Target, the BH2962 protein of Halalkalibacterium halodurans: MRQLEIIQRWIDENQLVVISLLEDDRKVIGRILHYDSKNRACLVYDDDGKSVHHLALTEIQSIKRTDGMKKGG

Starting antibody Fv: VH: EVQLVESGGGLVQPGGSLRLSCAASEFTISDYDMSWVRQAPGKGLEWVSVITDLVLTLYADSVKGRFTISRDSSKNTLYLQMNSLRAEDTAVYYCARWPTEDDGAYWGQGTLVTVSS VL: DIQMTQPPSPLFASVGDRVTITCRASQSVYDELAWYQQKPGKAPKLLIYKASTLESGVPSRFSGSGSETEFTLTISSLQPDDFATYYCQQDYGDTITFGQGTKVEIK

Predicted complex (target, then binder):
Amino acid sequence: MRQLEIIQRWIDENQLVVISLLEDDRKVIGRILHYDSKNRACLVYDDDGKSVHHLALTEIQSIKRTDGMKKGG
Amino acid sequence: EVQLVESGGGLVQPGGSLRLSCAASEFTISDYDMSWVRQAPGKGLEWVSVITDLVLTLYADSVKGRFTISRDSSKNTLYLQMNSLRAEDTAVYYCARWPTEDDGAYWGQGTLVTVSS
Amino acid sequence: DIQMTQPPSPLFASVGDRVTITCRASQSVYDELAWYQQKPGKAPKLLIYKASTLESGVPSRFSGSGSETEFTLTISSLQPDDFATYYCQQDYGDTITFGQGTKVEIK
């Protein structure tokens, strides 16, 4: 699986994602702005909160792609 | 040696739910891409879902919105939550560690899920 | 989804035959193609990855070739242990897909 290419494509396409956090099953619905492979962390724009989060992969349970505003979905 | 042991399969009615577990030993599950692959009786292999070591989750279209892959690093265990089950979900479900350039692929023995009235 | 198409089963062969199994992708997967072997009641076993790289411990009579949309698994001299079902698998896209499988049976 070419996961670095996938995450970069999601960044480039401004892909809407659901980020599930380990703490209390919290979710962030937003967009990945940047992935820092050296520090294994990402910057995420929170669409609902209109704010940016810096999240280490150790805080994240999963990142799932969604179609967002797509019709029929 | 590397081992993957699936559990949680069984008989369930259509519309029901089931959670599969895959216990891993001799490697850290979060360092690898981990996948569920299923095989209906007498049929070919069908990929179901993957969670990558970057925690990305990807799903086959046939299970999107119904199945959720997850892992618990403290238990070194992969999960598949299956909701709104259908007859066509009947299969042996394999847990697999995808290969890397340094490490080979490993598959579990499979666990049978039967969805029938 | 990227569809992977293999020849229909069964493919009949004799010990000693050169056996080829073709796999075609509905769009380019570059070299992101693997070949698996499966025997009844067993989990699949990886043979080839990156189209042409032999997995450790796999006999050298197995080889893979091709790129983009057309790939071939070759068994240079079929052995009794090689009667099995073979699947190609791509992992280039956002999904992973397998071919439907090709069962190699004794002639």

Numbering is sequential along each chain. Binder residues are marked VH or VL, and unmarked residues are the target's. VH CDR-H2 lies against helix residues Q3, L4, I6, I7 and W10 and pairs backbones with strand residue I63. VL meets M1, R2, R9 and R65. All structures and binding effects are computed, not measured, and may be mistaken.

The first variant changes VL CDR-L3: Y to D at position 92, G to D at 93 and D to N at 94. Modelled binding moves downward from the starting sequence. VL 92 lets go of R2, and VL N94 trades salt bridges to R9 and R65 for a hydrogen bond to R65. VL D93 bridges to R9 but sits near the like-charged E5. Any of these could contribute.

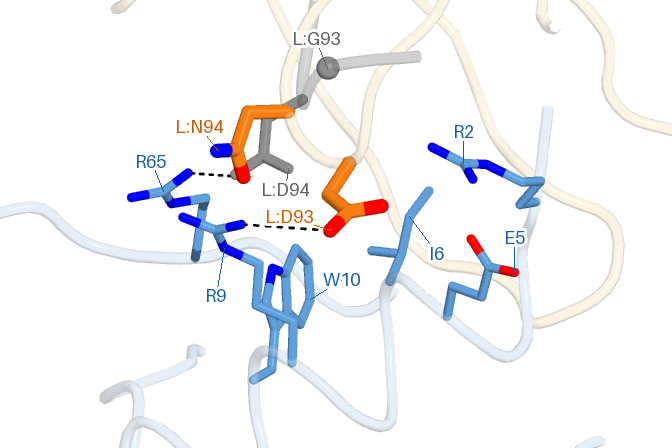
VL G93D and D94N near R9 and R65, with old side chains gray, new ones orange and target residues blue. The close-ups each come from a single predicted structure, whose polar contacts are dashed; some don't hold up in repeat predictions, and the text doesn't count them.

D to E at VL position 94: predicted binding is up. The longer acid keeps both arginine salt bridges, packs against I6 and W10, and hydrogen-bonds to W10. The extra methylene seems to add reach and nonpolar contact without sacrificing charge. This becomes the parent sequence, the base for further substitutions.

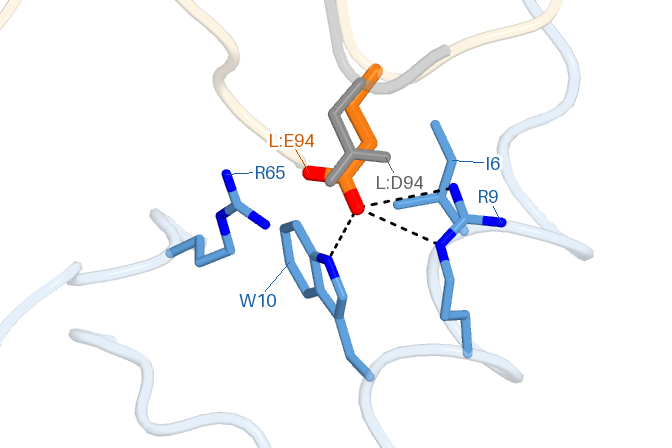
VL D94E with I6, R9, W10 and R65.

With I to V at VH position 51, V to F at VH 55 and E to N at VL 32, predicted affinity decreases sharply. VH F55 keeps the backbone pairing, but its packing shifts from S62 and I63 toward L57. VL N32, in CDR-L1, loses the salt bridge to R2. Both look costlier than trimming VH 51, which only grazed Q61.

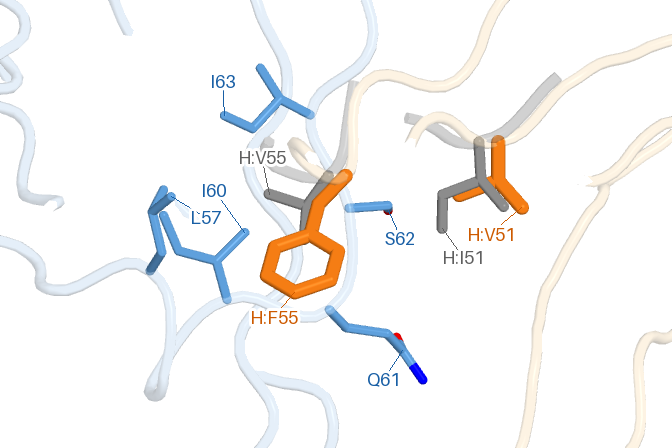
VH V55F and I51V beside L57, I60 and I63.

Against the parent sequence, L to W at VH position 54 ties on predicted affinity. The indole retains leucine's contacts and spreads onto Y35, S37, R40 and their neighbors, while VH V55 stops packing against I63. There is room here, but filling it earns nothing evident.

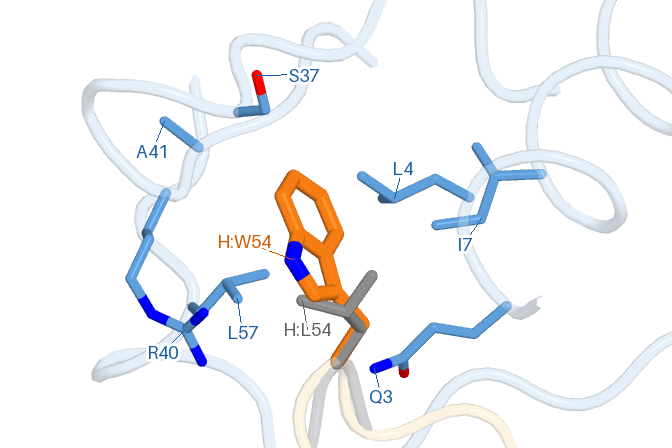
VH L54W among L4, I7, S37 and R40.

After D to G at VH position 53, G to Y at VL 93 and E to D at VL 94, modelled binding falls. VH G53 reaches Q3 only by its backbone and loses the bond to R40, while VL Y93 hardly engages. VL D94 keeps its polar contacts but no longer packs against I6 and W10, a plausible cost since it reverses the earlier gain.

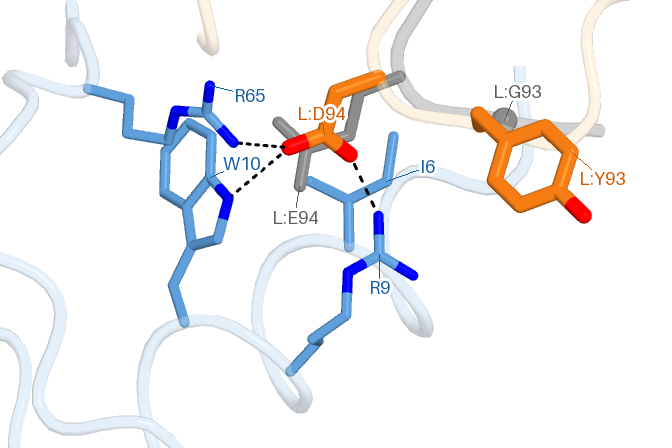
VL E94D and G93Y near I6, R9, W10 and R65.

Y to E at VL position 92: predicted binding is flat. Packing against R2 gives way to a salt bridge with it, but the new acid also lies near E5. Attraction and repulsion may cancel.

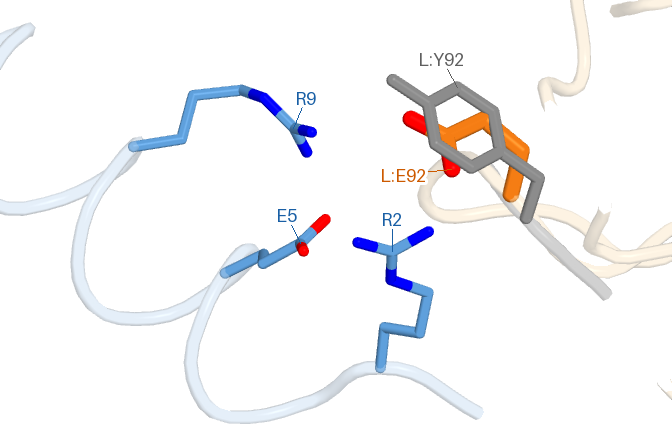
VL Y92E with R2, E5 and R9.

With G to S at VL position 93, computed affinity holds. Glycine only brushed M1 and I6, and serine makes no lasting contact, so little changes.

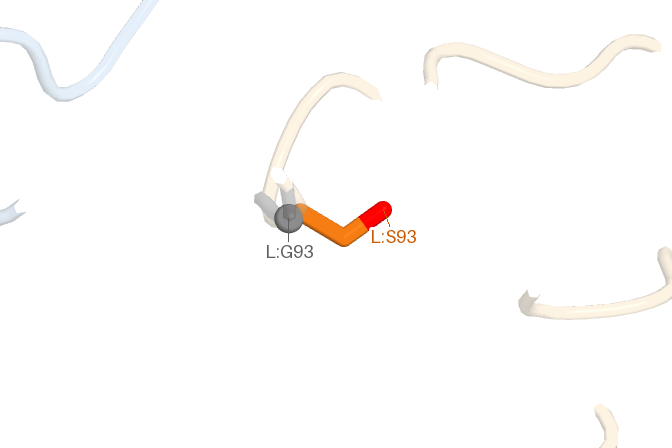
VL G93S, with no target residue close enough to draw.

The variant with D to E at VH position 33, in CDR-H1, matches the parent sequence in predicted affinity. The longer side chain packs against M1 and hydrogen-bonds to its backbone. VH D53 meanwhile loses its backbone bond to R40, possibly offsetting this.

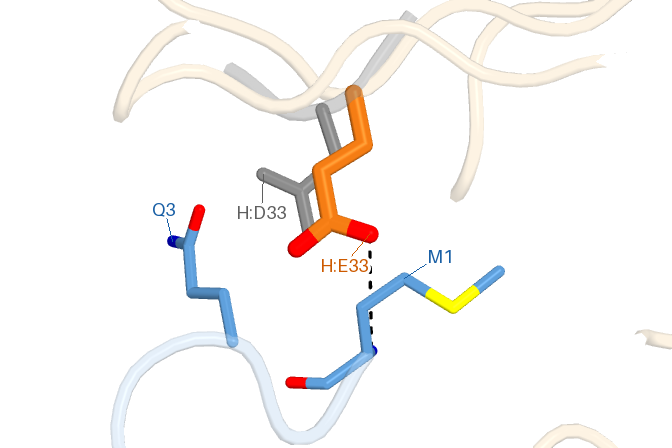
VH D33E beside M1 and Q3.

After T to E at VH position 57, modelled binding moves upward. Backbone pairing with I63 persists. Threonine's side-chain bond to I63 is replaced by a hydrogen bond to S62 and packing along S62 and K64, though VH Y59 leaves K64. A long acid probably suits this polar, lysine-bearing strand. This is the new parent sequence.

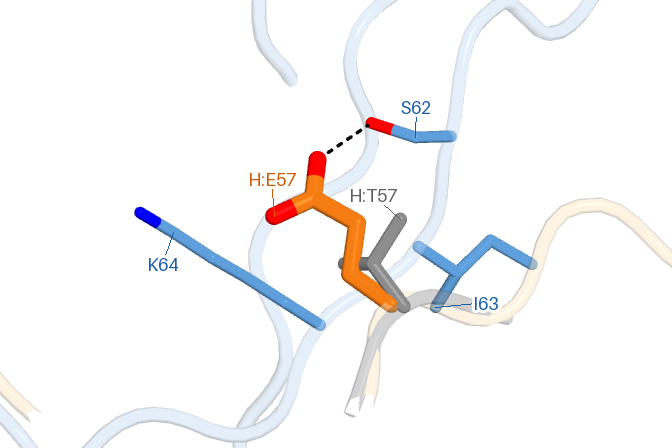
VH T57E along S62, I63 and K64.

D to S at VH position 53, L to Y at VH 56 and Y to P at VL 30: predicted binding is far down. VH S53 preserves the hydrogen bonds, but VL P30 nearly abandons R2. VH Y56 keeps leucine's partners and adds Q3, yet neighboring VH V55 and VH E57 lose strand packing. Crowding by the ring and weaker cover of R2 are both candidates.

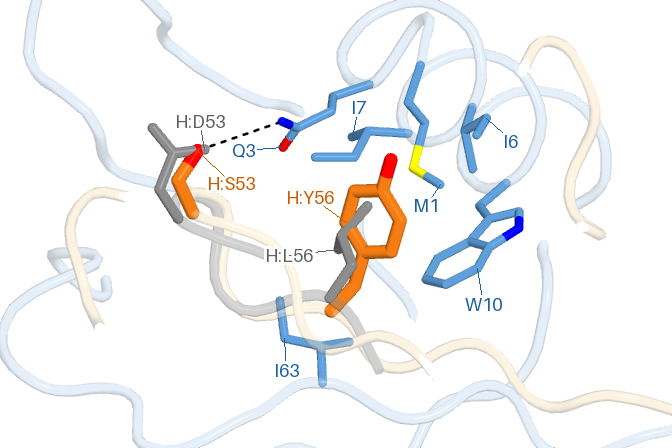
VH L56Y and D53S near Q3, I6, I7 and W10.

With E to I at VH position 57, G to S at VL 93 and E to D at VL 94, computed affinity drops steeply. VH I57 still packs along the strand but cannot hydrogen-bond to S62 through its side chain. VL D94 keeps only its salt bridges. Since VL S93 was neutral alone, the lost glutamates are the likelier cause.

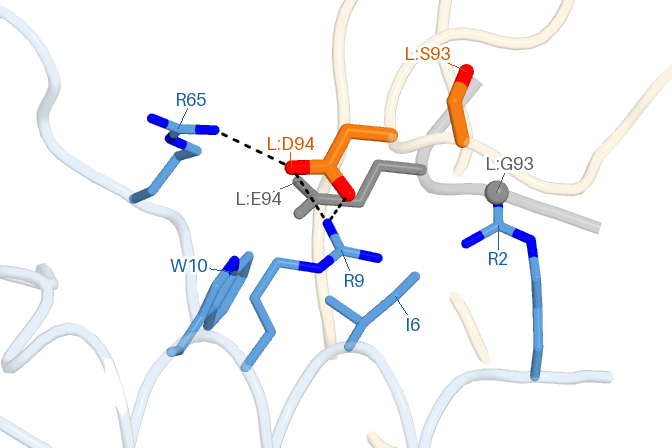
VL E94D and G93S near I6, R9, W10 and R65.

Against the parent sequence, T to F at VH position 52 loses heavily on predicted affinity. The ring packs against Q3 and I6 but lacks the hydroxyl that bonded to Q3. The bonds from VH D33 to Q3 and VH D53 to R40 also vanish, suggesting that bulk disrupts this polar network.

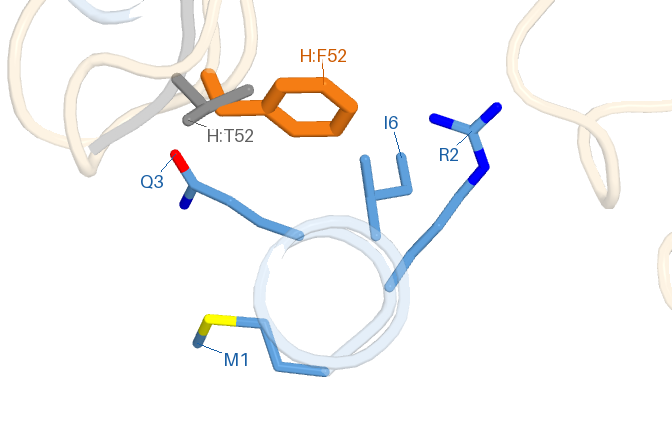
VH T52F beside Q3 and I6.

After V to P at VH position 50, modelled binding moves far downward. Valine only skimmed M1, but with proline the binder shifts on the target, and VH D33 and VH T52 lose their bonds to Q3. Proline, lacking a backbone NH, may distort the strand supporting CDR-H2.

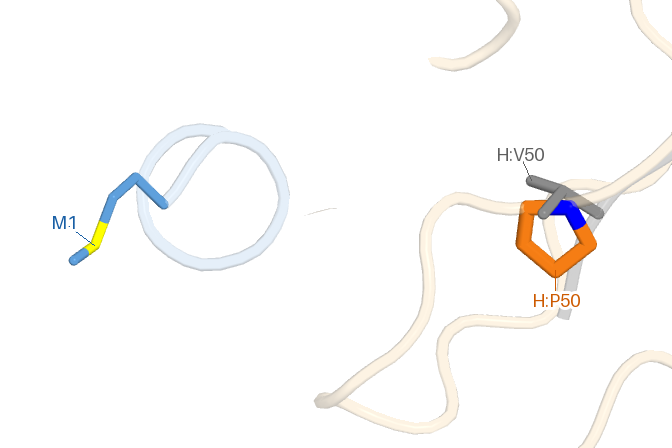
VH V50P near M1.

Y to I at VL position 92: predicted binding is about level. Isoleucine gives up most contact with R2 and a hydrogen bond that tyrosine makes to E5 in this parent sequence. As with glutamate, the tyrosine appears dispensable.

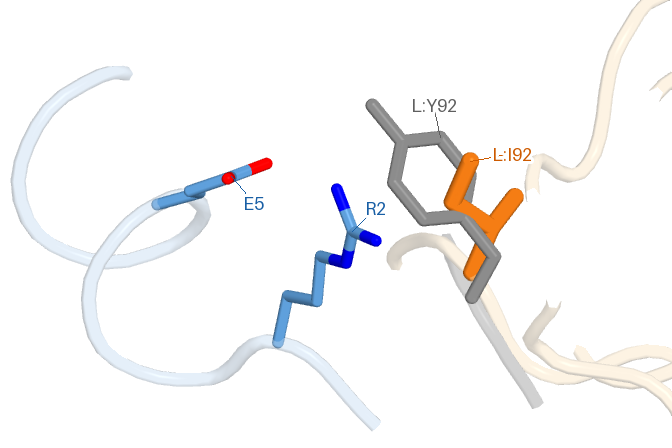
VL Y92I near R2 and E5.

With I to K at VH position 51, D to L at VH 53 and E to K at VL 32, expected affinity decreases greatly. VH K51 bonds to the Q61 backbone and VH L53 packs against Q3, but the bonds from VH 53 to R40 and VH E57 to S62 disappear. VL K32 loses the R2 salt bridge. Reversing charge beside that arginine is a likely, though unisolated, penalty.

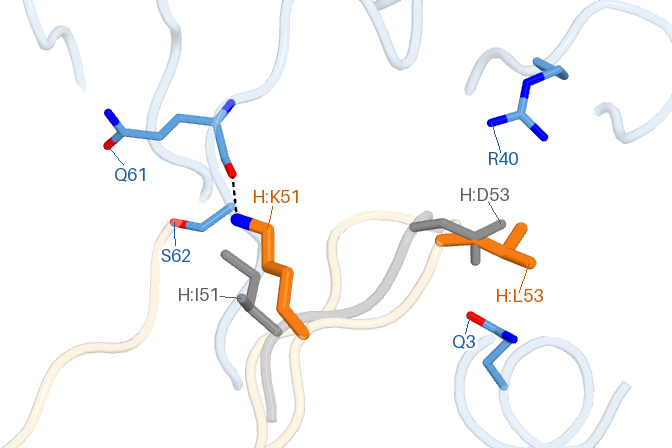
VH D53L and I51K near Q3, R40 and Q61.

The variant with I to V at VH position 51, D to Y at VH 53 and Y to G at VH 59 wins on predicted affinity. VH Y53 packs against Q3 instead of hydrogen-bonding to it, and keeps the backbone bond to R40. VH L54 gains packing and a backbone bond with Y35, and VH V55 trades S62 for L57. VH 51 remains marginal and VH 59 out of contact. The loop may seat better, but no single substitution can be credited. All are carried forward.

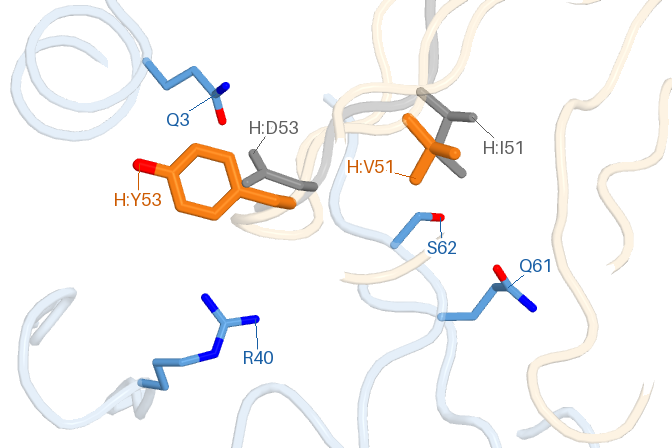
VH D53Y and I51V near Q3, R40 and Q61.

After E to R at VL position 94, modelled binding plunges. The salt bridges, the W10 hydrogen bond and the packing all go, leaving a positive charge close to R65. Lost attraction and new repulsion probably compound.

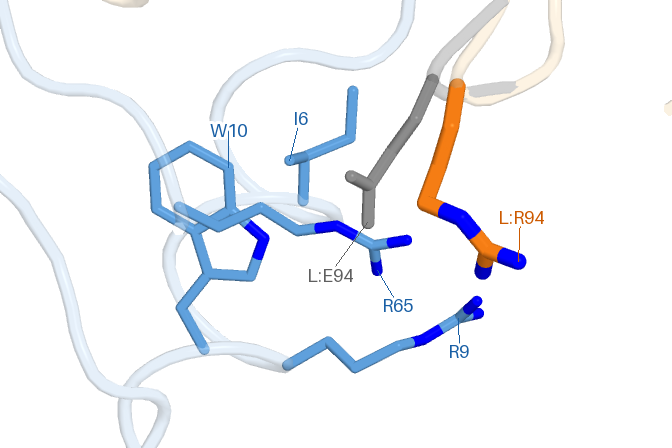
VL E94R with I6, R9, W10 and R65.

The best design overall carries VH V51, Y53, E57 and G59 with VL E94. It is predicted to bind far better than the starting sequence, with a confidently modelled interface.

Final sequence: VH: EVQLVESGGGLVQPGGSLRLSCAASEFTISDYDMSWVRQAPGKGLEWVSVVTYLVLELGADSVKGRFTISRDSSKNTLYLQMNSLRAEDTAVYYCARWPTEDDGAYWGQGTLVTVSS VL: DIQMTQPPSPLFASVGDRVTITCRASQSVYDELAWYQQKPGKAPKLLIYKASTLESGVPSRFSGSGSETEFTLTISSLQPDDFATYYCQQDYGETITFGQGTKVEIK

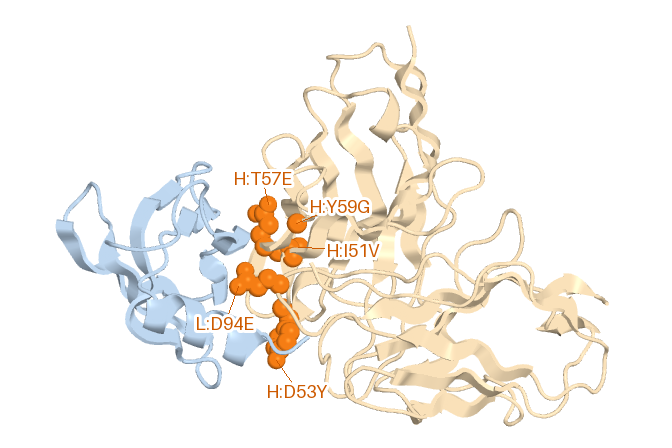
The final complex, with the target pale blue, the binder pale orange and side chains changed from the start as orange spheres.

The predictions favor long acids facing this target's basic residues. Glutamate at VL 94 bridges R9 and R65 while reaching I6 and W10. Glutamate at VH 57 bonds to S62 and, in the final model, forms a salt bridge with K64. VL Y30 and VL E32 at R2 look worth keeping, although neither was changed alone.

Between these acids, the models favor small, polar VH T52 at Q3, with aliphatic VH L54, V55 and L56 covering the hydrophobic surface and backbone pairing to I63 intact. VH 53 need not be acidic, and VH 33, VH 54, VL 92 and VL 93 accept the single substitutions tried without clear gain. The predictions argue against positive or shorter side chains at VL 94, a bulky ring at VH 52 and proline at VH 50. Less certainly, they disfavor aromatics at VH 55 and VH 56 and removing the acid at VL 32.